Substitutions in a minibinder against an archaeal Fe-S oxidoreductase

A phenylalanine on a strand of the target, an archaeal Fe-S oxidoreductase, is the most distinctive residue of this site, with side chains from a strand and both helices of a 71-residue minibinder gathered around it. Nothing here is measured in a laboratory: the structures are computed, and each effect is judged by how a prediction rates the interface.

Target sequence: MDIASLRSRIGHLIHIHSSDYVPHIRGSGFSCARCGWCCRNNFDIKITEDISRPSNAISIFPGDIRRIIRGTGFQWDDVAQPDIYSCLSDGENIWAIGWILRRNDAGDCVFYKNNECAIYDWRPMICRCYPFFMGERDVDIMHCKGLGNEMTQERAEEMARMLKRYEMKKLRSYIGIIGQLGDRLSFASLRALPCDYSGDVFVCDGERISNVRLACR

Starting binder sequence: MKKLIKIELLMNPYVVEGWNDEQVKEFVKEILNQMGIYEFELEVIREGDDITVDVVYTEDYAKKFLRFIFR

Structure prediction before any mutation:
Amino acid sequence: MDIASLRSRIGHLIHIHSSDYVPHIRGSGFSCARCGWCCRNNFDIKITEDISRPSNAISIFPGDIRRIIRGTGFQWDDVAQPDIYSCLSDGENIWAIGWILRRNDAGDCVFYKNNECAIYDWRPMICRCYPFFMGERDVDIMHCKGLGNEMTQERAEEMARMLKRYEMKKLRSYIGIIGQLGDRLSFASLRALPCDYSGDVFVCDGERISNVRLACR
Amino acid sequence: MKKLIKIELLMNPYVVEGWNDEQVKEFVKEILNQMGIYEFELEVIREGDDITVDVVYTEDYAKKFLRFIFR
Repeated sequence: MDIASLRSRIGHLIHIHSSDYVPHIRGSGFSCARCGWCCRNNFDIKITEDISRPSNAISIFPGDIRRIIRGTGFQWDDVAQPDIYSCLSDGENIWAIGWILRRNDAGDCVFYKNNECAIYDWRPMICRCYPFFMGERDVDIMHCKGLGNEMTQERAEEMARMLKRYEMKKLRSYIGIIGQLGDRLSFASLRALPCDYSGDVFVCDGERISNVRLACR
Repeated sequence: MKKLIKIELLMNPYVVEGWNDEQVKEFVKEILNQMGIYEFELEVIREGDDITVDVVYTEDYAKKFLRFIFR
């Protein structure tokens, strides 16, 4: 991950019209069943001893957190936690790359209640894009019970605009995070924190650096 | 010939409770198929209470899966 590569991807994305994705999105027949499947922890992915991530470790932006707080009255710590699955150690401190939605003791999103999302109207941008995400030249579609229904042109256009907005925000956020991390990316490797880690974590989210004290357990 | 990549999925026991290997494989297959991944091999590994699925697919398919997970 480097700034030149990210700027190149942004330059490419600027010239992609969201309308290019509409036929594929509409053809999917997406209509949200409000089942909460995307909120649940279905499995943990392990690539190496140090690279492990839950299927529902949902990355969110500071703007997403603020929107949820404004709509619900929850506190920052009720909504978000450091992304403990994407950390760097500089030998003195632990640095987390961004925030994820807070997960309960069962590993599910804390807002997954009664088989539905309790904050549906204030969902993070990534949850508003589900099941769609950008591929290299097309839209990739994730597992979703809402596929195969009828989808209007207008809803497909709305989804396509949200998808482009999300991807652009993500790329720009990573540039900010690289600036916050400085030289740490050149000598430290990304890794998940141990489940019993206790101590300070400095969260880099592209807007500010926040010091979060993680409790033991 | 493309490179093959192995990724390990540690299944959530509440999701797969009481399932045999075939049922676990069908769950993982359904997820992969909806992501447009049709060529892979699955092996279910049980160690105590832990159920792990080894997924082996092409590098191109692995990129697609990883983009979802790290989205």

In the starting model, the binder's first strand pairs with the target's backbone at Asp44 and Lys46, beside the phenylalanine, Phe43. The binder's first helix lies against target Trp37, Met142 and His143, and its second runs across target Ile45, Phe133 and Asp140. Each mutant is made from the running best and compared with it. Substitutions always refer to the binder.

The first mutant, V15I, alters a loop valine that only grazes target Asn41 and Asn42. Predicted binding is improved, and the mutant becomes the running best. Ile15 touches the same residues lightly and also reaches target Arg40, while the backbone of binder Ile69 gains a hydrogen bond to target Arg53. The extra carbon may fill the edge of the interface a little better, though such light contacts do not establish a cause.

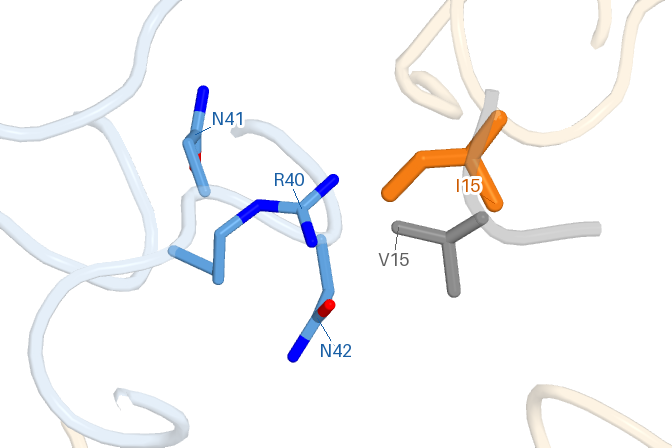
V15I beside target Arg40, Asn41 and Asn42, with the old side chain in gray, the new one in orange and target residues in blue. Only one of the repeated predictions is pictured each time, with dashes for its possible hydrogen bonds; only those that persist from model to model count as bonds in the text.

R71N replaces the binder's C-terminal arginine, which lies against target Ile126 and Phe133. The modelled interaction gets much weaker, and the substitution is dropped. Asn71 keeps the contact with Phe133 but not Ile126, and binder Ile69 loses its hydrogen bond to target Arg53. Arginine has a long aliphatic stem that can cover nonpolar surface, and asparagine is probably too short to do the same.

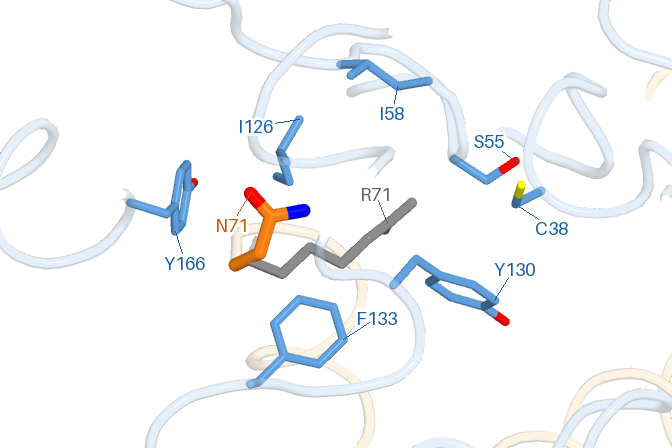
R71N among target residues including Ile126, Tyr130, Phe133 and Tyr166.

F70K changes a phenylalanine in the second helix that rests on target Arg53. This mutant ranks far lower and is set aside. Lys70 hardly meets Arg53. An aromatic ring can lie favorably against arginine, whereas lysine brings a like charge, which may account for the loss.

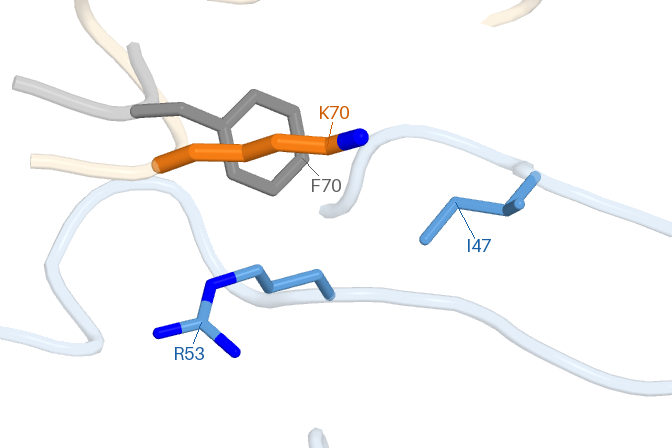
F70K with target Ile47 and Arg53.

The next mutant combines Y14E, I31F and F70K. In the running best, binder Tyr14 contacts target Ala106, binder Ile31 sits on target Asn42 and Phe43, and binder Phe70 meets target Arg53. Predicted binding is sharply reduced, so the set is not kept. Glu14 merely brushes target Arg40, Phe31 spreads across target Trp37, Phe43 and Met142, and Lys70 again makes little contact. Binder Ile69 also loses its hydrogen bond to Arg53. Because F70K causes a large drop alone, this result says little about its companions.

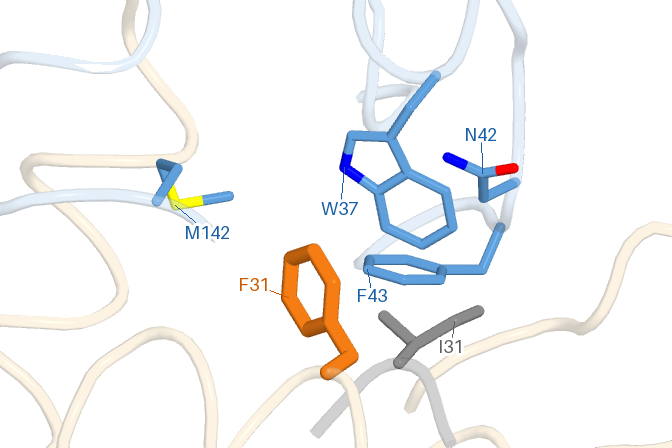
I31F with target Trp37, Asn42, Phe43 and Met142.

W19L exchanges a loop tryptophan that has no stable contact with the target. The substitution is expected to hurt and is discarded. Leu19 also stays clear of the target, yet binder Tyr14 comes away from target Ala106 and binder Phe65 from target Phe43. The large ring may support the binder's own fold, which would make the effect indirect.

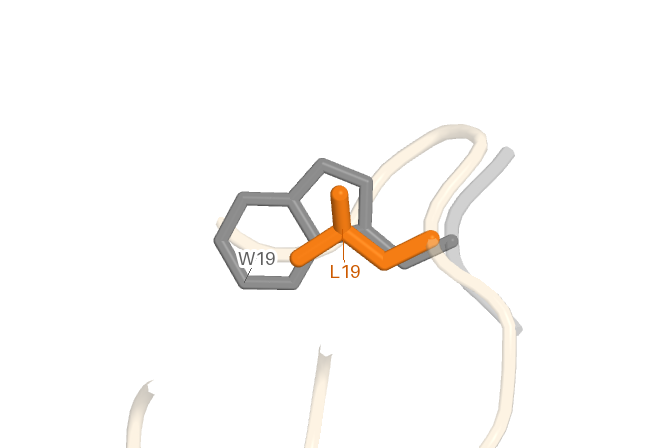
W19L, with the old binder laid onto the new pose and no target residue near enough to draw.

E8Y falls in the pairing strand, where binder Glu8 meets target Lys46 through backbone hydrogen bonding, side-chain packing and a salt bridge. The mutant ranks much lower, leaving the running best as it is. Tyr8 preserves the backbone pairing and the packing, and binder Ile7 gains contact with target Ile45, but the salt bridge is gone. A negative charge opposite the lysine therefore seems more useful than a ring.

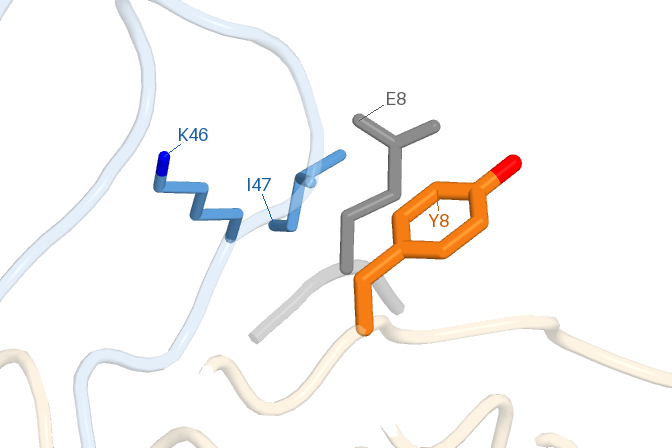
E8Y with target Lys46 and Ile47.

L10I, Y14E and I69L are tested together. Binder Leu10 pairs with target Asp44 through its backbone, and binder Tyr14 touches target Ala106. Binder Ile69 lies on target Ile45 and Ser55, with its backbone hydrogen-bonded to target Arg53. The modelled interaction gets stronger, and all three join V15I in the running best. Ile10 adds side-chain contact with Asp44, and Glu14 forms a salt bridge with target Arg40. Leu69 keeps the hydrogen bond and packs against target Ile45, Ile47 and Arg53. Each change is chemically reasonable, since isoleucine favors strands, leucine favors helices and glutamate complements arginine, but their contributions cannot be separated.

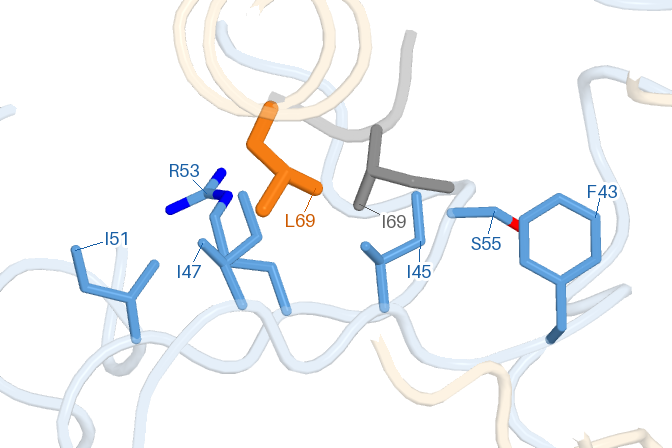
I69L among target Phe43, Ile45, Ile47, Ile51, Arg53 and Ser55.

R71N is then made on this new background, where binder Arg71 covers target Ile126 and Phe133 and its backbone hydrogen-bonds to target Tyr166. Once more predicted binding is greatly reduced, and arginine stays. Asn71 only skims those residues and target Lys170, and binder Ile7, Glu8 and Ile31 lose packing elsewhere. The same result on two backgrounds supports the inference that this position needs the reach of arginine.

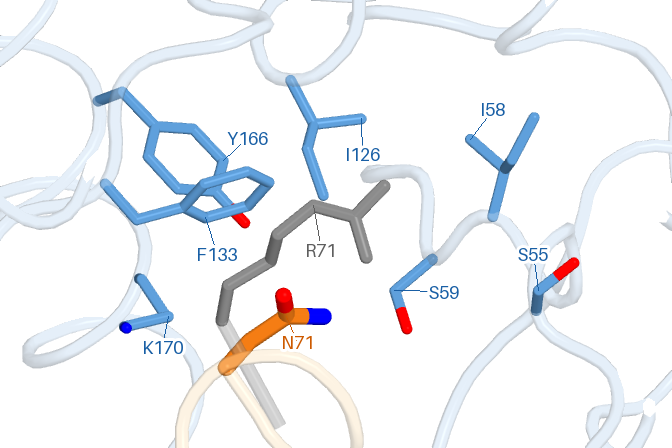
R71N with target residues including Ile126, Phe133, Tyr166 and Lys170.

Another mutant carries N12Q, I31L and R67K. Binder Asn12 pairs with target Asn42 and uses its side chain to hydrogen-bond to the backbone of target Asn41. Binder Ile31 contacts target Phe43 and His143, while binder Arg67 lies on target Phe133 and Gly135 and forms a salt bridge with target Asp140. The combination ranks far lower and is rejected. Gln12 retains the pairing but loses the bond to Asn41, Leu31 trades His143 for target Met142, and Lys67 makes no lasting contact. These conservative exchanges apparently disturb interactions that depend on exact length and shape, though none can be blamed individually.

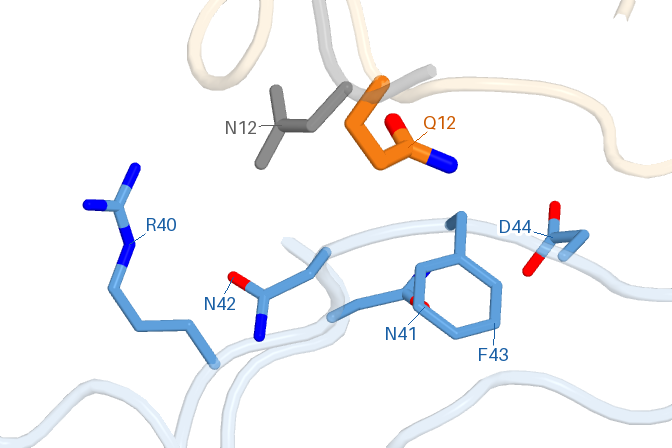
N12Q beside target Arg40, Asn41, Asn42, Phe43 and Asp44.

E8Y returns alongside M35I and F68K. Here binder Glu8 pairs with and packs against target Lys46, binder Met35 touches target Met142, and binder Phe68 sits among target Ile45, Tyr130, Phe133 and Met142. The set is expected to hurt considerably and is not carried forward. Tyr8 keeps its contacts with Lys46, Ile35 falls out of contact, and Lys68 leaves the hydrophobic patch for a salt bridge with target Glu136. That ion pair is probably poor compensation for the ring, although E8Y is already unfavorable alone on the earlier background.

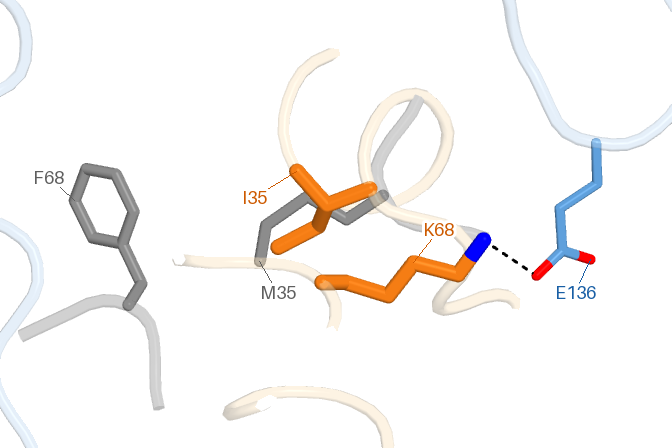
F68K and M35I with target Glu136, the old binder laid onto the new pose.

F27L, F65L and L69E alter three hydrophobic contacts. Binder Phe27 rests on target Trp37, binder Phe65 on target Ile45, and binder Leu69 on target Ile45, Ile47 and Arg53. The modelled interaction gets weaker, so the running best stands. The binder shifts its pose. Leu27 touches target Trp37 and His143, Leu65 moves to target Met1, and Glu69 forms a salt bridge with target Arg9 while packing on target Lys170 and Tyr174, close to the like charge of target Glu167. A charge may be hard to accommodate beside the target's isoleucines, but the two smaller side chains could also drive the shift.

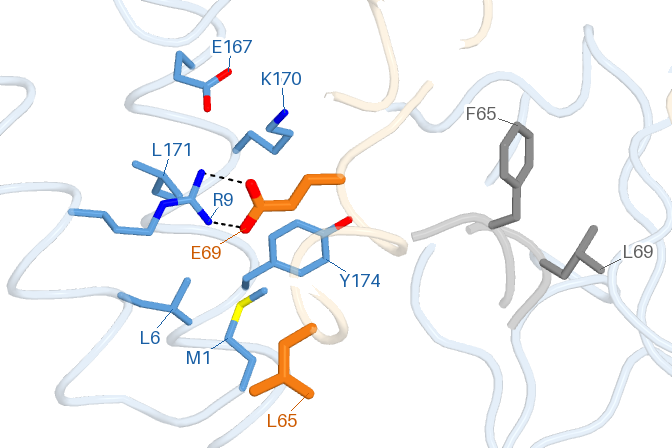
L69E and F65L with target residues including Met1, Arg9, Glu167, Lys170 and Tyr174, the old binder laid onto the new pose.

F68R changes only the ring that sits among target Ile45, Tyr130, Phe133 and Met142. Predicted binding is strongly reduced, and phenylalanine is retained. Arg68 finds no steady partner, and binder Lys64 loses its salt bridge with target Asp140. As with lysine at this position, a charged side chain appears unable to occupy the nonpolar patch.

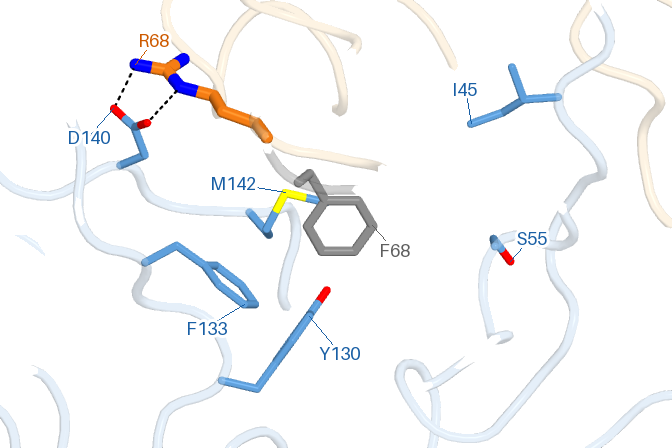
F68R with target Ile45, Ser55, Tyr130, Phe133, Asp140 and Met142.

Y61E replaces a tyrosine in the second helix that makes no persistent contact with the target. The mutant ranks lower and is not adopted. Glu61 makes none either, but binder Lys64 parts from target Asp140 and binder Phe68 from target Tyr130. The tyrosine may help position the helix, or the new glutamate may draw Lys64 away from its partner.

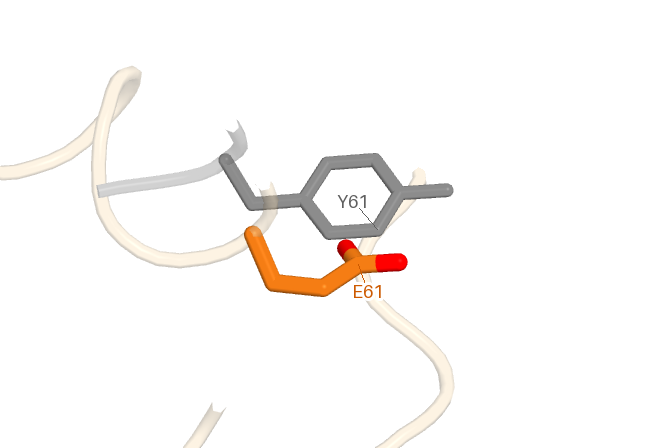
Y61E, with no target residue close enough to draw.

Y57M changes a tyrosine in the binder's third strand, also without stable target contact. This substitution is expected to help and enters the running best. Met57 remains out of contact, and no interactions are gained or lost elsewhere, so the contacts do not explain the improvement.

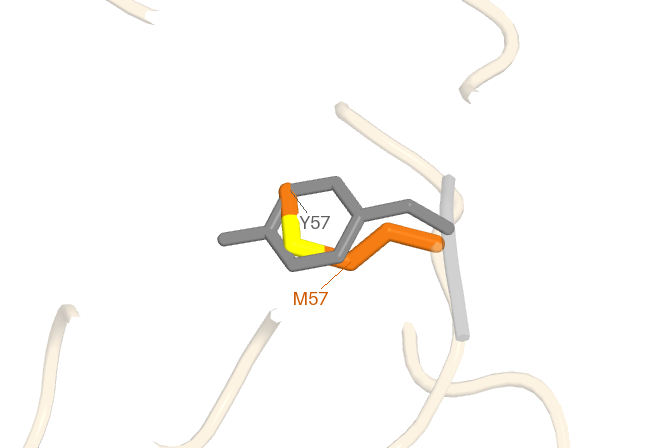
Y57M, with no target residue within drawing range.

E30F replaces a glutamate in the first helix that lies against target His143. The modelled interaction becomes far weaker, and glutamate is kept. Phe30 still touches His143, but binder Gln34 loses its packing and hydrogen bond with that histidine, as well as its hydrogen bond to the backbone of target Cys144. The bulky ring probably disrupts the polar contacts one helical turn away.

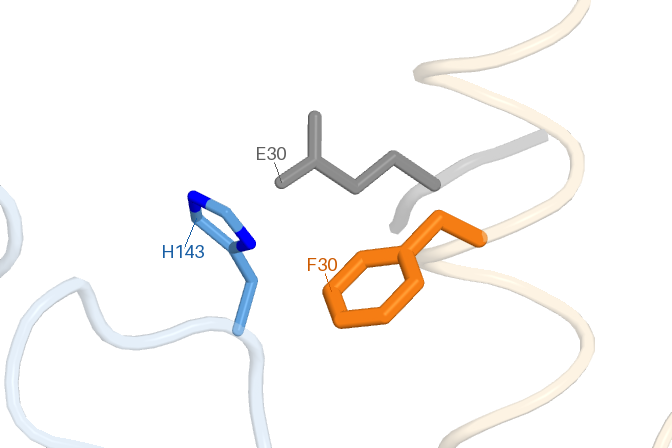
E30F with target His143.

The best design overall carries L10I, Y14E, V15I, Y57M and I69L. It ranks far higher than the starting binder, and its interface is predicted with confidence.

Final binder sequence: MKKLIKIELIMNPEIVEGWNDEQVKEFVKEILNQMGIYEFELEVIREGDDITVDVVMTEDYAKKFLRFLFR

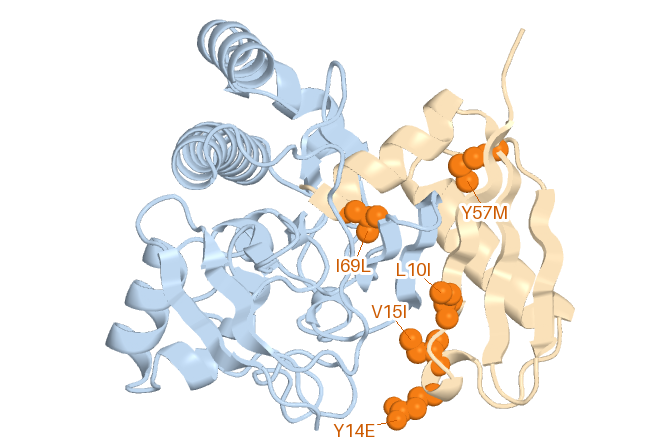
The final complex, with the target in pale blue, the binder in pale orange and side chains that differ from the start as orange spheres.

For this target, the predictions favor a binder strand paired along target Asn42, Asp44 and Lys46, with hydrophobic side chains at binder positions 9, 11 and 31 covering target Phe43. They also favor a second helix that offers Phe68 to the patch around target Phe133 and Met142, Phe70 near target Ile51 and Arg53, and a long terminal Arg71 across target Ile126 and Phe133. Around this core, they favor Glu8 opposite target Lys46, Glu30 and Gln34 at target His143, and isoleucine over valine at binder position 15. Support for Ile10, Asn12, Glu14 opposite target Arg40, Arg67 opposite target Asp140, and nonpolar residues at 65 and 69 comes only from combined substitutions.

The predictions disfavor positive charges at binder positions 68 and 70, a short side chain at 71, and aromatic rings at 8 and 30. Binder residues away from the target also matter, with the models preferring to keep Trp19 and Tyr61 and to place methionine at 57.